Engineer: The target is a DNA-binding transcriptional regulator of the ArsR family from Microlunatus soli, possibly just one domain of it. The binder is a nanobody, numbered sequentially along the chain.
Target sequence: MTPAVADESASLARLARALSDPVRLRMLVALSESPAYPSDLADALKVSPSNMLDHLRHLRECGLVESVPGGVGSFVRLADLHLVTAVEELRNSAAFAVTTRNARSGDRPAGIADESVILAGSCG
Starting nanobody: QVQLVQSGGGLVQAGGSLRLSCAASVRLGGHYIVGWYRQAPGKQRELVADIIGAGSTNYADSGKGRFTISRDNAKNTVYLQMNRLKPEDTAVYYCHAKNQYDPSEDAWGQGTQVTVSS

Backbone model:
């Protein structure tokens, strides 16, 4: 396996793990629509300020978000435009699949994954 | 090339209100941060307020509680509502738009004089 392919696989795995977490998924979706100040993001997602900062630290350590100085504080954004596009395209694909399934079967999704692993200070 | 055209300044008595407008020549996506800055004579240009995306806002202390920034995406326009104006708010006000993913898309408006008489 070439180094370029190995790097790409690791990057995709980091993104996939972030997308699997319910709060971080909502954060990535919100940030794909626009950057935001952490306090506004916490309010929008109904997450405590300290919990939001922990999630942001995790995403920053994974290279998925970054903080940028604003005028009087820092706002957060997705790390690059390709990630913005990727999250948007995943949303569009998931919305189509749900609409198609609901039109054909009407089944409810089963299973709620529990939060069985705590990622203490690392992306993984 | 993004062009920003400002309007709405002028002379007002202390305690009065003004609304500044900043119209963009192209559609500004959610990844633009748009802000209002001001520059009083002999002072550096300073941020007054900014708005990101659909409504994440931030305000400098000097205008907090008196100034409101808002955005009308249908009109491609950002507003600064200034209430309870004071003589120290006298300055040239500039709007600024910056694409967060393309630094070459950085634009300033032409400036609008706001004068608050006592």
């Amino acid at each position: 396996m070439t180094p370029a392919v190995a790097d790409e696989s690791a990057s995709l795995a980091r993104l996939a793990r972030a997308l699997s977490d319910p709060v971080r998924l909502r954060m990535l979706v919100a940030l794909s629509e626009s950057p935001a100040y952490p306090s506004d993001l916490a309010d929008a997602l109904k997450v405590s300020p300290s919990n939001m900062l922990d999630h942001l630290r995790h995403l920053r350590e994974c290279g998925l978000v970054e903080s940028v100085p604003g005028g009087v504080g820092s706002f957060v954004r997705l790390a690059d435009l390709h990630l913005v596009t990727a999250v948007e395209e995943l949303r569009n694909s998931a919305a189509f699949a749900v609409t198609t399934r609901n039109a054909r079967s009407g089944d409810r999704p089963a299973g709620i994954a529990d939060e069985s692993v705590i990622l203490a200070g690392s992306c993984g | 090339q993004v062009q920003l055209v400002q309007s709405g300044g002028g002379l007002v008595q202390a305690g009065g209100s003004l609304r500044l407008s900043c119209a963009a020549s192209v559609r500004l996506g959610g990844h633009y941060i748009v802000g209002w800055y001001r520059q009083a004579p002999g002072k550096q240009r300073e941020l007054v307020a900014d708005i990101i995306g659909a409504g994440s806002t931030n305000y400098a202390d000097s205008g907090k509680g008196r100034f409101t920034i808002s955005r009308d995406n249908a009109k491609n326009t950002v507003y600064l509502q200034m209430n309870r104006l004071k003589p120290e708010d006298t300055a040239v006000y500039y709007c600024h738009a910056k694409n967060q993913y393309d630094p070459s898309e950085d634009a300033w408006g032409q400036g609008t004089q706001v004068t608050v008489s006592s």
Where does the nanobody sit?

Analyst: On a surface formed by helix residues such as Ser32, Asp40 and Leu81, strand residues Val68, Phe75, Arg77 and Leu78, and loops including Pro35, Tyr37 and Gly71. In the nanobody, CDR1 supplies His31 and Ile33, CDR2 supplies Asp50, Ile52, Ser56 and Asn58, and CDR3 supplies Gln100 and Tyr101. Both the structures and the binding effects here are model predictions, so experiments might show something different.

Engineer: The first candidate is Ser56Ala. What does the serine do?

Analyst: Its side chain hydrogen-bonds to Asp40 and to the backbone of Tyr37 on the target. With alanine, predicted binding is weaker, so the running best stays. The variant's pose is too uncertain to list new contacts, but alanine cannot form those side-chain hydrogen bonds, which probably matters.

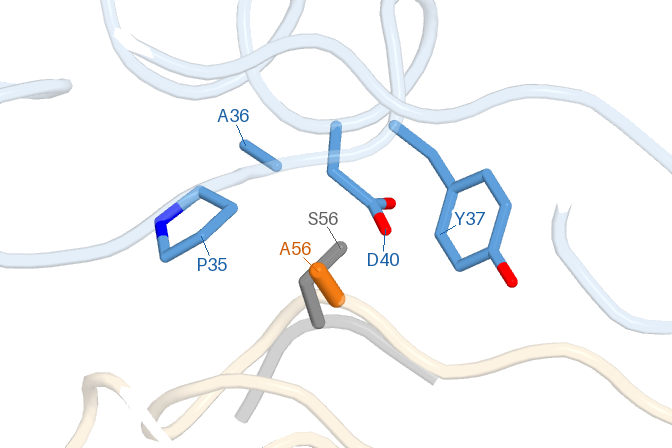
Close-up of Ser56Ala on the earlier design's pose, with the old side chain gray, the new one orange, and target residues Pro35, Ala36, Tyr37 and Asp40 blue. The close-ups each come from a single predicted structure, whose polar contacts are dashed; only those that persist from model to model count as bonds in the text.

Engineer: Next, a pair: Gly30Met and Tyr101Pro.

Analyst: Gly30 only grazes the target near Ser34. Tyr101 packs against target residues Arg77, Leu78, Asp80, Leu81 and Val84, and its side chain hydrogen-bonds to Leu78's backbone. The double mutation is predicted to destabilize the complex and is dropped. No reliable pose emerges; losing the tyrosine's broad aromatic contact is a plausible cause, though the pair cannot be separated.

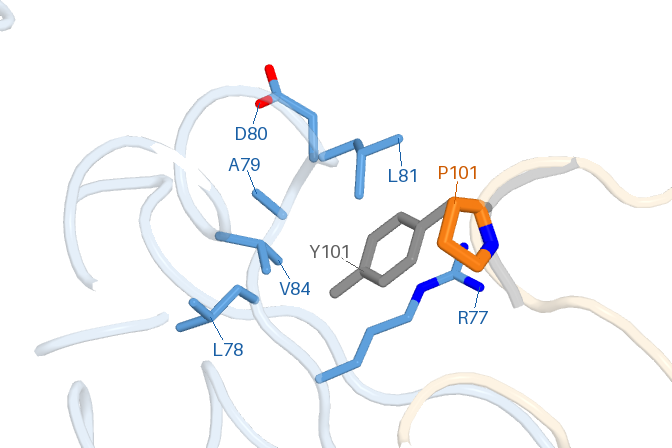
Close-up of Tyr101Pro on the earlier design's pose, near target residues Arg77, Leu78, Asp80, Leu81 and Val84.

Engineer: Back to position 56, with Ser56Arg. Could a positive charge suit Asp40?

Analyst: The serine still holds Asp40 and Tyr37's backbone. The arginine candidate comes out behind in the prediction, and the running best is kept. Its pose is also unreliable. Opposite charge alone evidently isn't enough; arginine may simply be too large here.

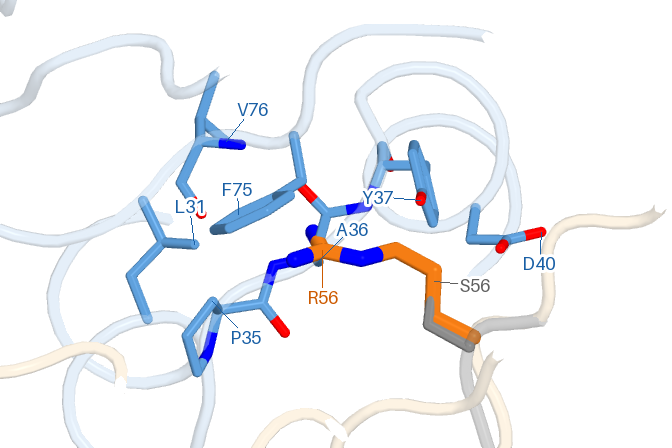
Close-up of Ser56Arg on the earlier design's pose, near target residues Pro35, Tyr37, Asp40 and Phe75.

Engineer: What about Ala54Glu, also in CDR2?

Analyst: Ala54 has no steady contact with the target. Even so, predicted binding is stronger, and this candidate becomes the running best. Glu54 makes no steady contact either, and Gln100 loses its side-chain hydrogen bond to the target's Arg77. The contacts don't explain the gain.

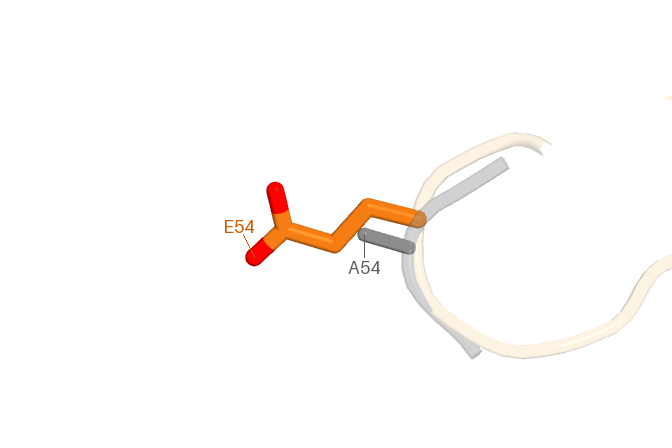
Close-up of Ala54Glu, where no target residue is close enough to be drawn.

Engineer: On that background, His31Leu in CDR1?

Analyst: In this model His31 makes only light contact, with target residues including Ser32, Pro35 and Leu81. Leucine is predicted to diminish binding, so the mutation is not kept. Leu31 touches much the same surface, equally lightly, and Gln100 regains its bond to Arg77. The loss may reflect leucine's lack of a polar group, but the contacts show no clear cause.

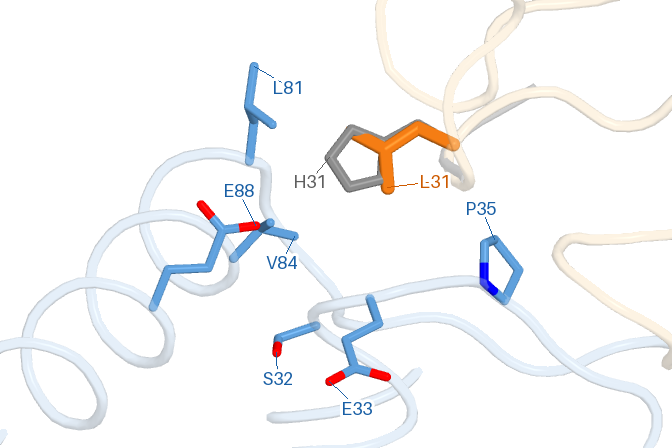
Close-up of His31Leu near target residues Ser32, Glu33, Pro35, Leu81, Val84 and Glu88.

Engineer: Then Tyr32Glu together with Asn58Gly.

Analyst: Tyr32 has no steady target contact, while Asn58 packs on the target's Tyr37. The pair comes out ahead in the prediction and is carried forward. Glu32 stays clear of the target, and Gly58 only skims Tyr37 and Val72. Meanwhile His31 settles onto Ser32 and Pro35 and hydrogen-bonds to Ser32's backbone. That may help, but neither mutation can claim the credit alone.

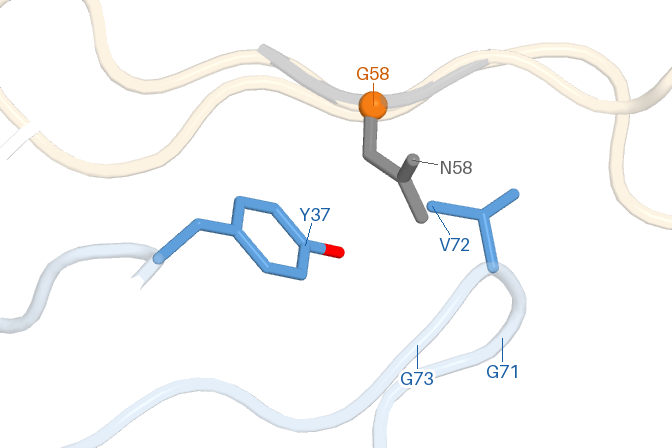
Close-up of Asn58Gly near target residues Tyr37, Gly71, Val72 and Gly73.

Engineer: His31 is now better engaged. Does His31Leu fare differently?

Analyst: The histidine now packs on Ser32, Glu33, Pro35 and Val84 as well as making its hydrogen bond. Leucine is again predicted to destabilize the complex, leaving the running best unchanged. It keeps only light contact, although Asp50 gains packing on Tyr37. Leucine cannot replace the side-chain hydrogen bond, a likely reason for the loss.

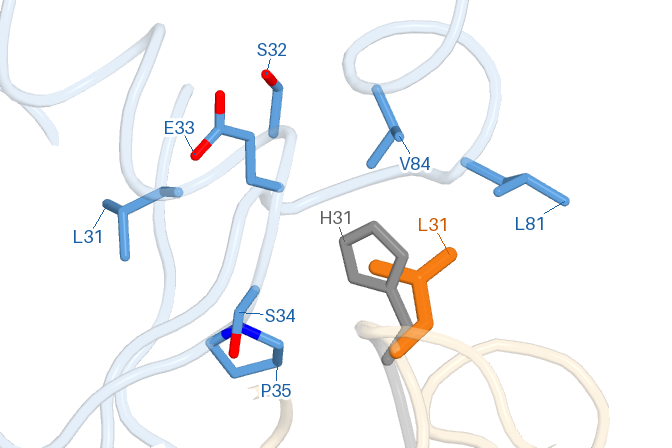
Close-up of His31Leu in the newer background, near target residues Ser32, Glu33, Pro35, Leu81 and Val84.

Engineer: And His31Lys with Thr57Asp?

Analyst: His31 has the contacts just described; Thr57 hydrogen-bonds through its backbone to the target's Asp40. Predicted binding is weaker with both changes, and they are discarded. Lys31 forms a salt bridge with Glu88 but gives up the histidine's contacts. Asp57 keeps the backbone bond yet brings a negative charge close to Asp40, so repulsion may contribute. The two effects remain entangled.

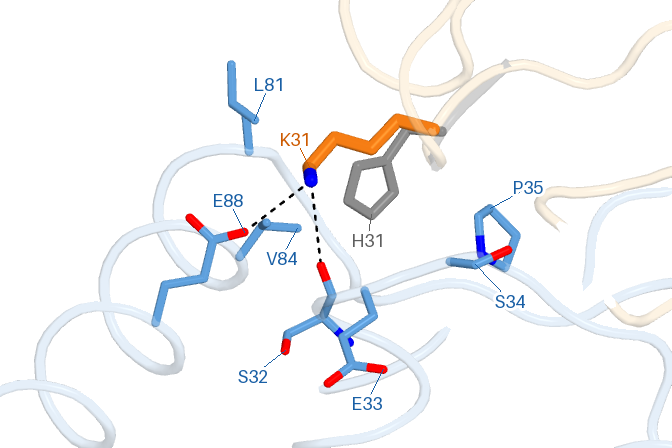
Close-up of His31Lys near target residues Ser32, Glu33, Pro35, Leu81, Val84 and Glu88.

Engineer: His31Arg tests a positive charge there by itself.

Analyst: It replaces the same histidine contacts around Ser32 and Pro35. The candidate comes out behind, so histidine remains. Arg31 reaches a salt bridge with Glu88 and packs on Leu81, but that apparently doesn't repay the lost hydrogen bond and packing.

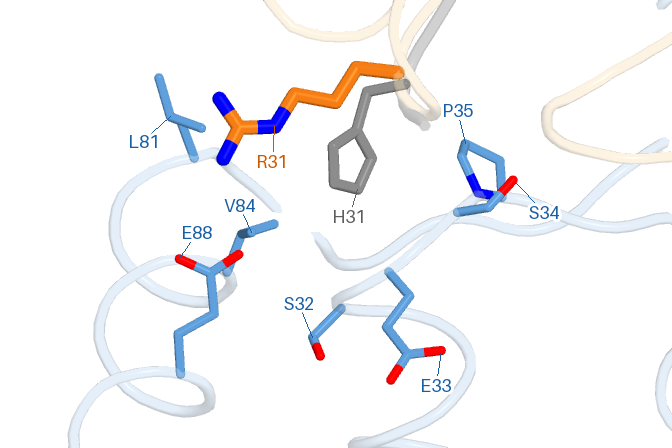
Close-up of His31Arg near target residues Ser32, Glu33, Pro35, Leu81, Val84 and Glu88.

Engineer: Now Gly30Ser plus Tyr101Leu.

Analyst: Gly30 hydrogen-bonds to Ser34 through its backbone, and Tyr101 keeps its wide contact with the Arg77 to Val84 stretch. Here the predicted loss of binding is large, and the running best stands. Ser30 adds a side-chain bond to Glu33's backbone, but Leu101 packs only on Leu81. Leucine's smaller, nonpolar side chain probably costs more than the serine returns, though the pair was not split.

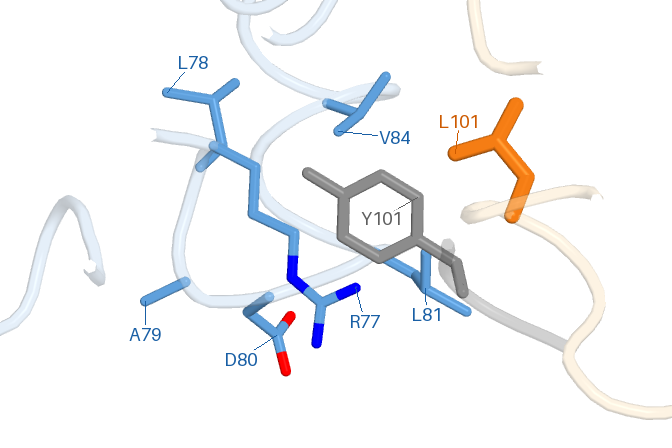
Close-up of Tyr101Leu near target residues Arg77, Leu78, Asp80, Leu81 and Val84.

Engineer: Gly30Tyr with the same Tyr101Leu?

Analyst: The starting contacts are the same. This pair, too, is predicted to destabilize the complex strongly, and it goes no further. Tyr30 packs on Glu33, Ser34 and Pro35, while Leu101 merely grazes Leu81 and His31 loses its hydrogen bond to Ser32. New contact at position 30 does not make up for the losses elsewhere.

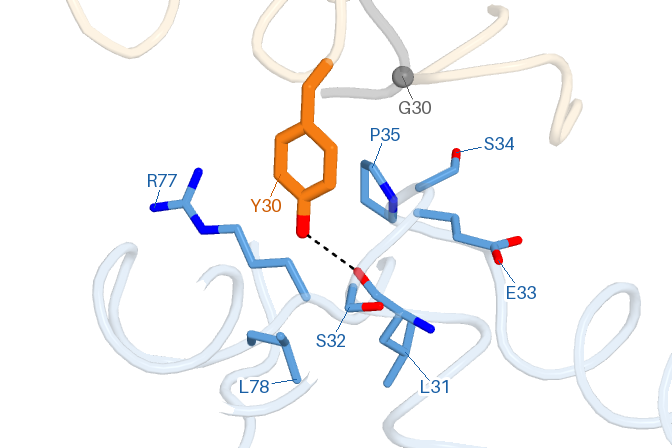
Close-up of Gly30Tyr near target residues Leu31, Ser32, Glu33, Ser34 and Pro35.

Engineer: Consider Ile33His, in CDR1.

Analyst: Ile33 packs on the target's Phe75. Histidine is predicted to boost binding, and the candidate becomes the running best. His33 keeps Phe75 and adds Gly71, while Asp50 gains packing on Tyr37 and Val72 and a side-chain hydrogen bond to Val72's backbone. An aromatic, polar ring seems to suit this spot.

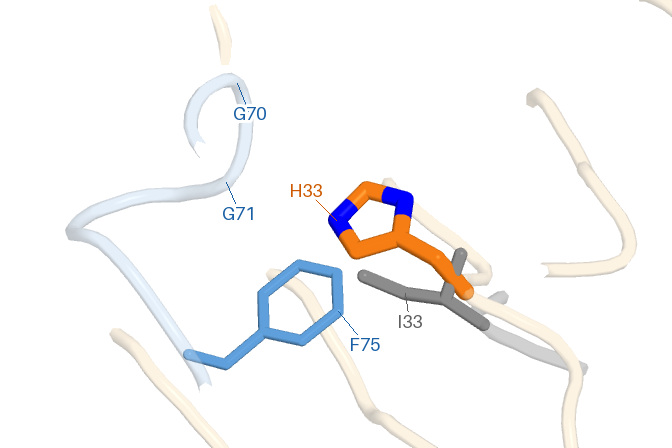
Close-up of Ile33His near target residues Gly70, Gly71 and Phe75.

Engineer: Tyr101Ser isolates the CDR3 position.

Analyst: Tyr101 still has its full packing and its bond to Leu78's backbone. With serine, predicted binding is much weaker, so tyrosine stays. Ser101 has no steady target contact, and His33 loses its packing on Gly71. Serine is probably too small to fill the tyrosine's place.

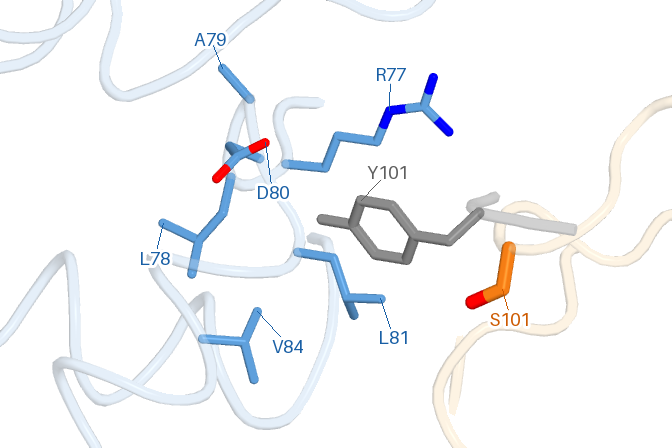
Close-up of Tyr101Ser near target residues Arg77, Leu78, Asp80, Leu81 and Val84.

Engineer: Would Gly58Phe recover contact at position 58?

Analyst: Gly58 only brushes Tyr37 and Val72. Phenylalanine comes out far behind in the prediction and is rejected. Its pose is unreliable, so the cause is uncertain; crowding by the bulky ring is one possibility.

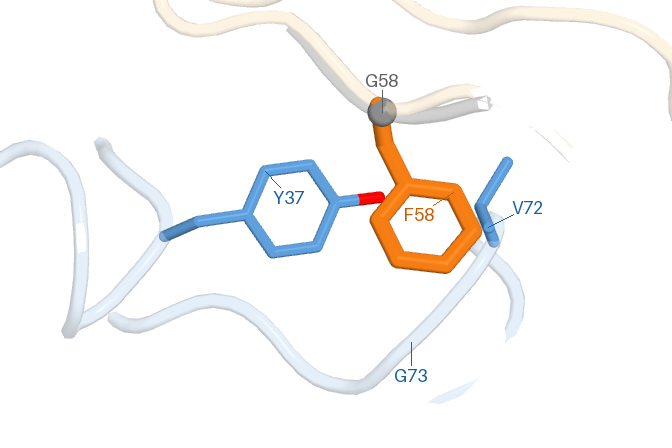
Close-up of Gly58Phe on the earlier design's pose, near target residues Tyr37, Val72 and Gly73.

Engineer: And Ser56Asp?

Analyst: Ser56 packs on Ala36 and Asp40 and hydrogen-bonds to Asp40 and Tyr37's backbone. Aspartate is predicted to diminish binding severely, and the running best holds. Asp56 still packs there but loses both hydrogen bonds, and its negative charge sits close to Asp40, so repulsion is likely.

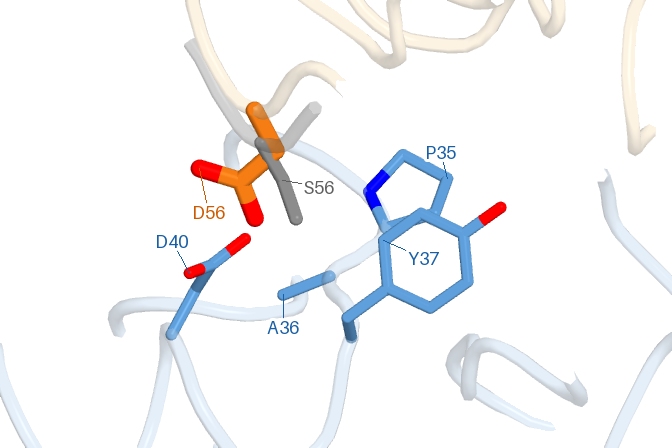
Close-up of Ser56Asp near target residues Pro35, Ala36, Tyr37 and Asp40.

Engineer: So which design ends up best?

Analyst: The one carrying Ala54Glu, Tyr32Glu, Asn58Gly and Ile33His, with predicted binding far stronger than the start's.
Final nanobody: QVQLVQSGGGLVQAGGSLRLSCAASVRLGGHEHVGWYRQAPGKQRELVADIIGEGSTGYADSGKGRFTISRDNAKNTVYLQMNRLKPEDTAVYYCHAKNQYDPSEDAWGQGTQVTVSS

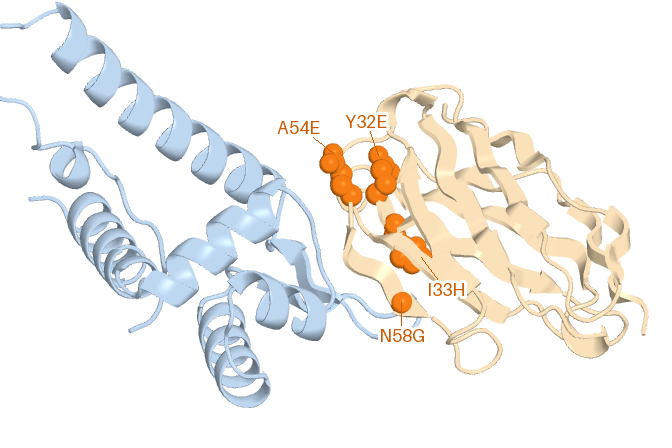
The whole final complex, target pale blue and nanobody pale orange, with the side chains that differ from the start as orange spheres.

Engineer: What does this target want from a binder?

Analyst: The predictions favor a large aromatic side chain with a hydroxyl at 101, spread over Arg77 to Val84; serine alone fails badly there, and proline and leucine fail in pairs. At 56 they favor a small hydroxyl beside Asp40, since alanine, arginine and aspartate all lose. Position 31 favors histidine over leucine or arginine: a salt bridge to Glu88 is no substitute for its contacts near Ser32. At 33, histidine against Phe75 and Gly71 beats isoleucine.

Avoid a bulky ring at 58, where glycine is tolerated, and be wary of added negative charge near Asp40. Asp50, Ile52 and Gln100 also line the interface, but no mutation tests them. Some doubts remain: position 30 changes only alongside 101, Tyr32Glu and Asn58Gly arrive together, and the benefit of Glu54 has no visible contact behind it.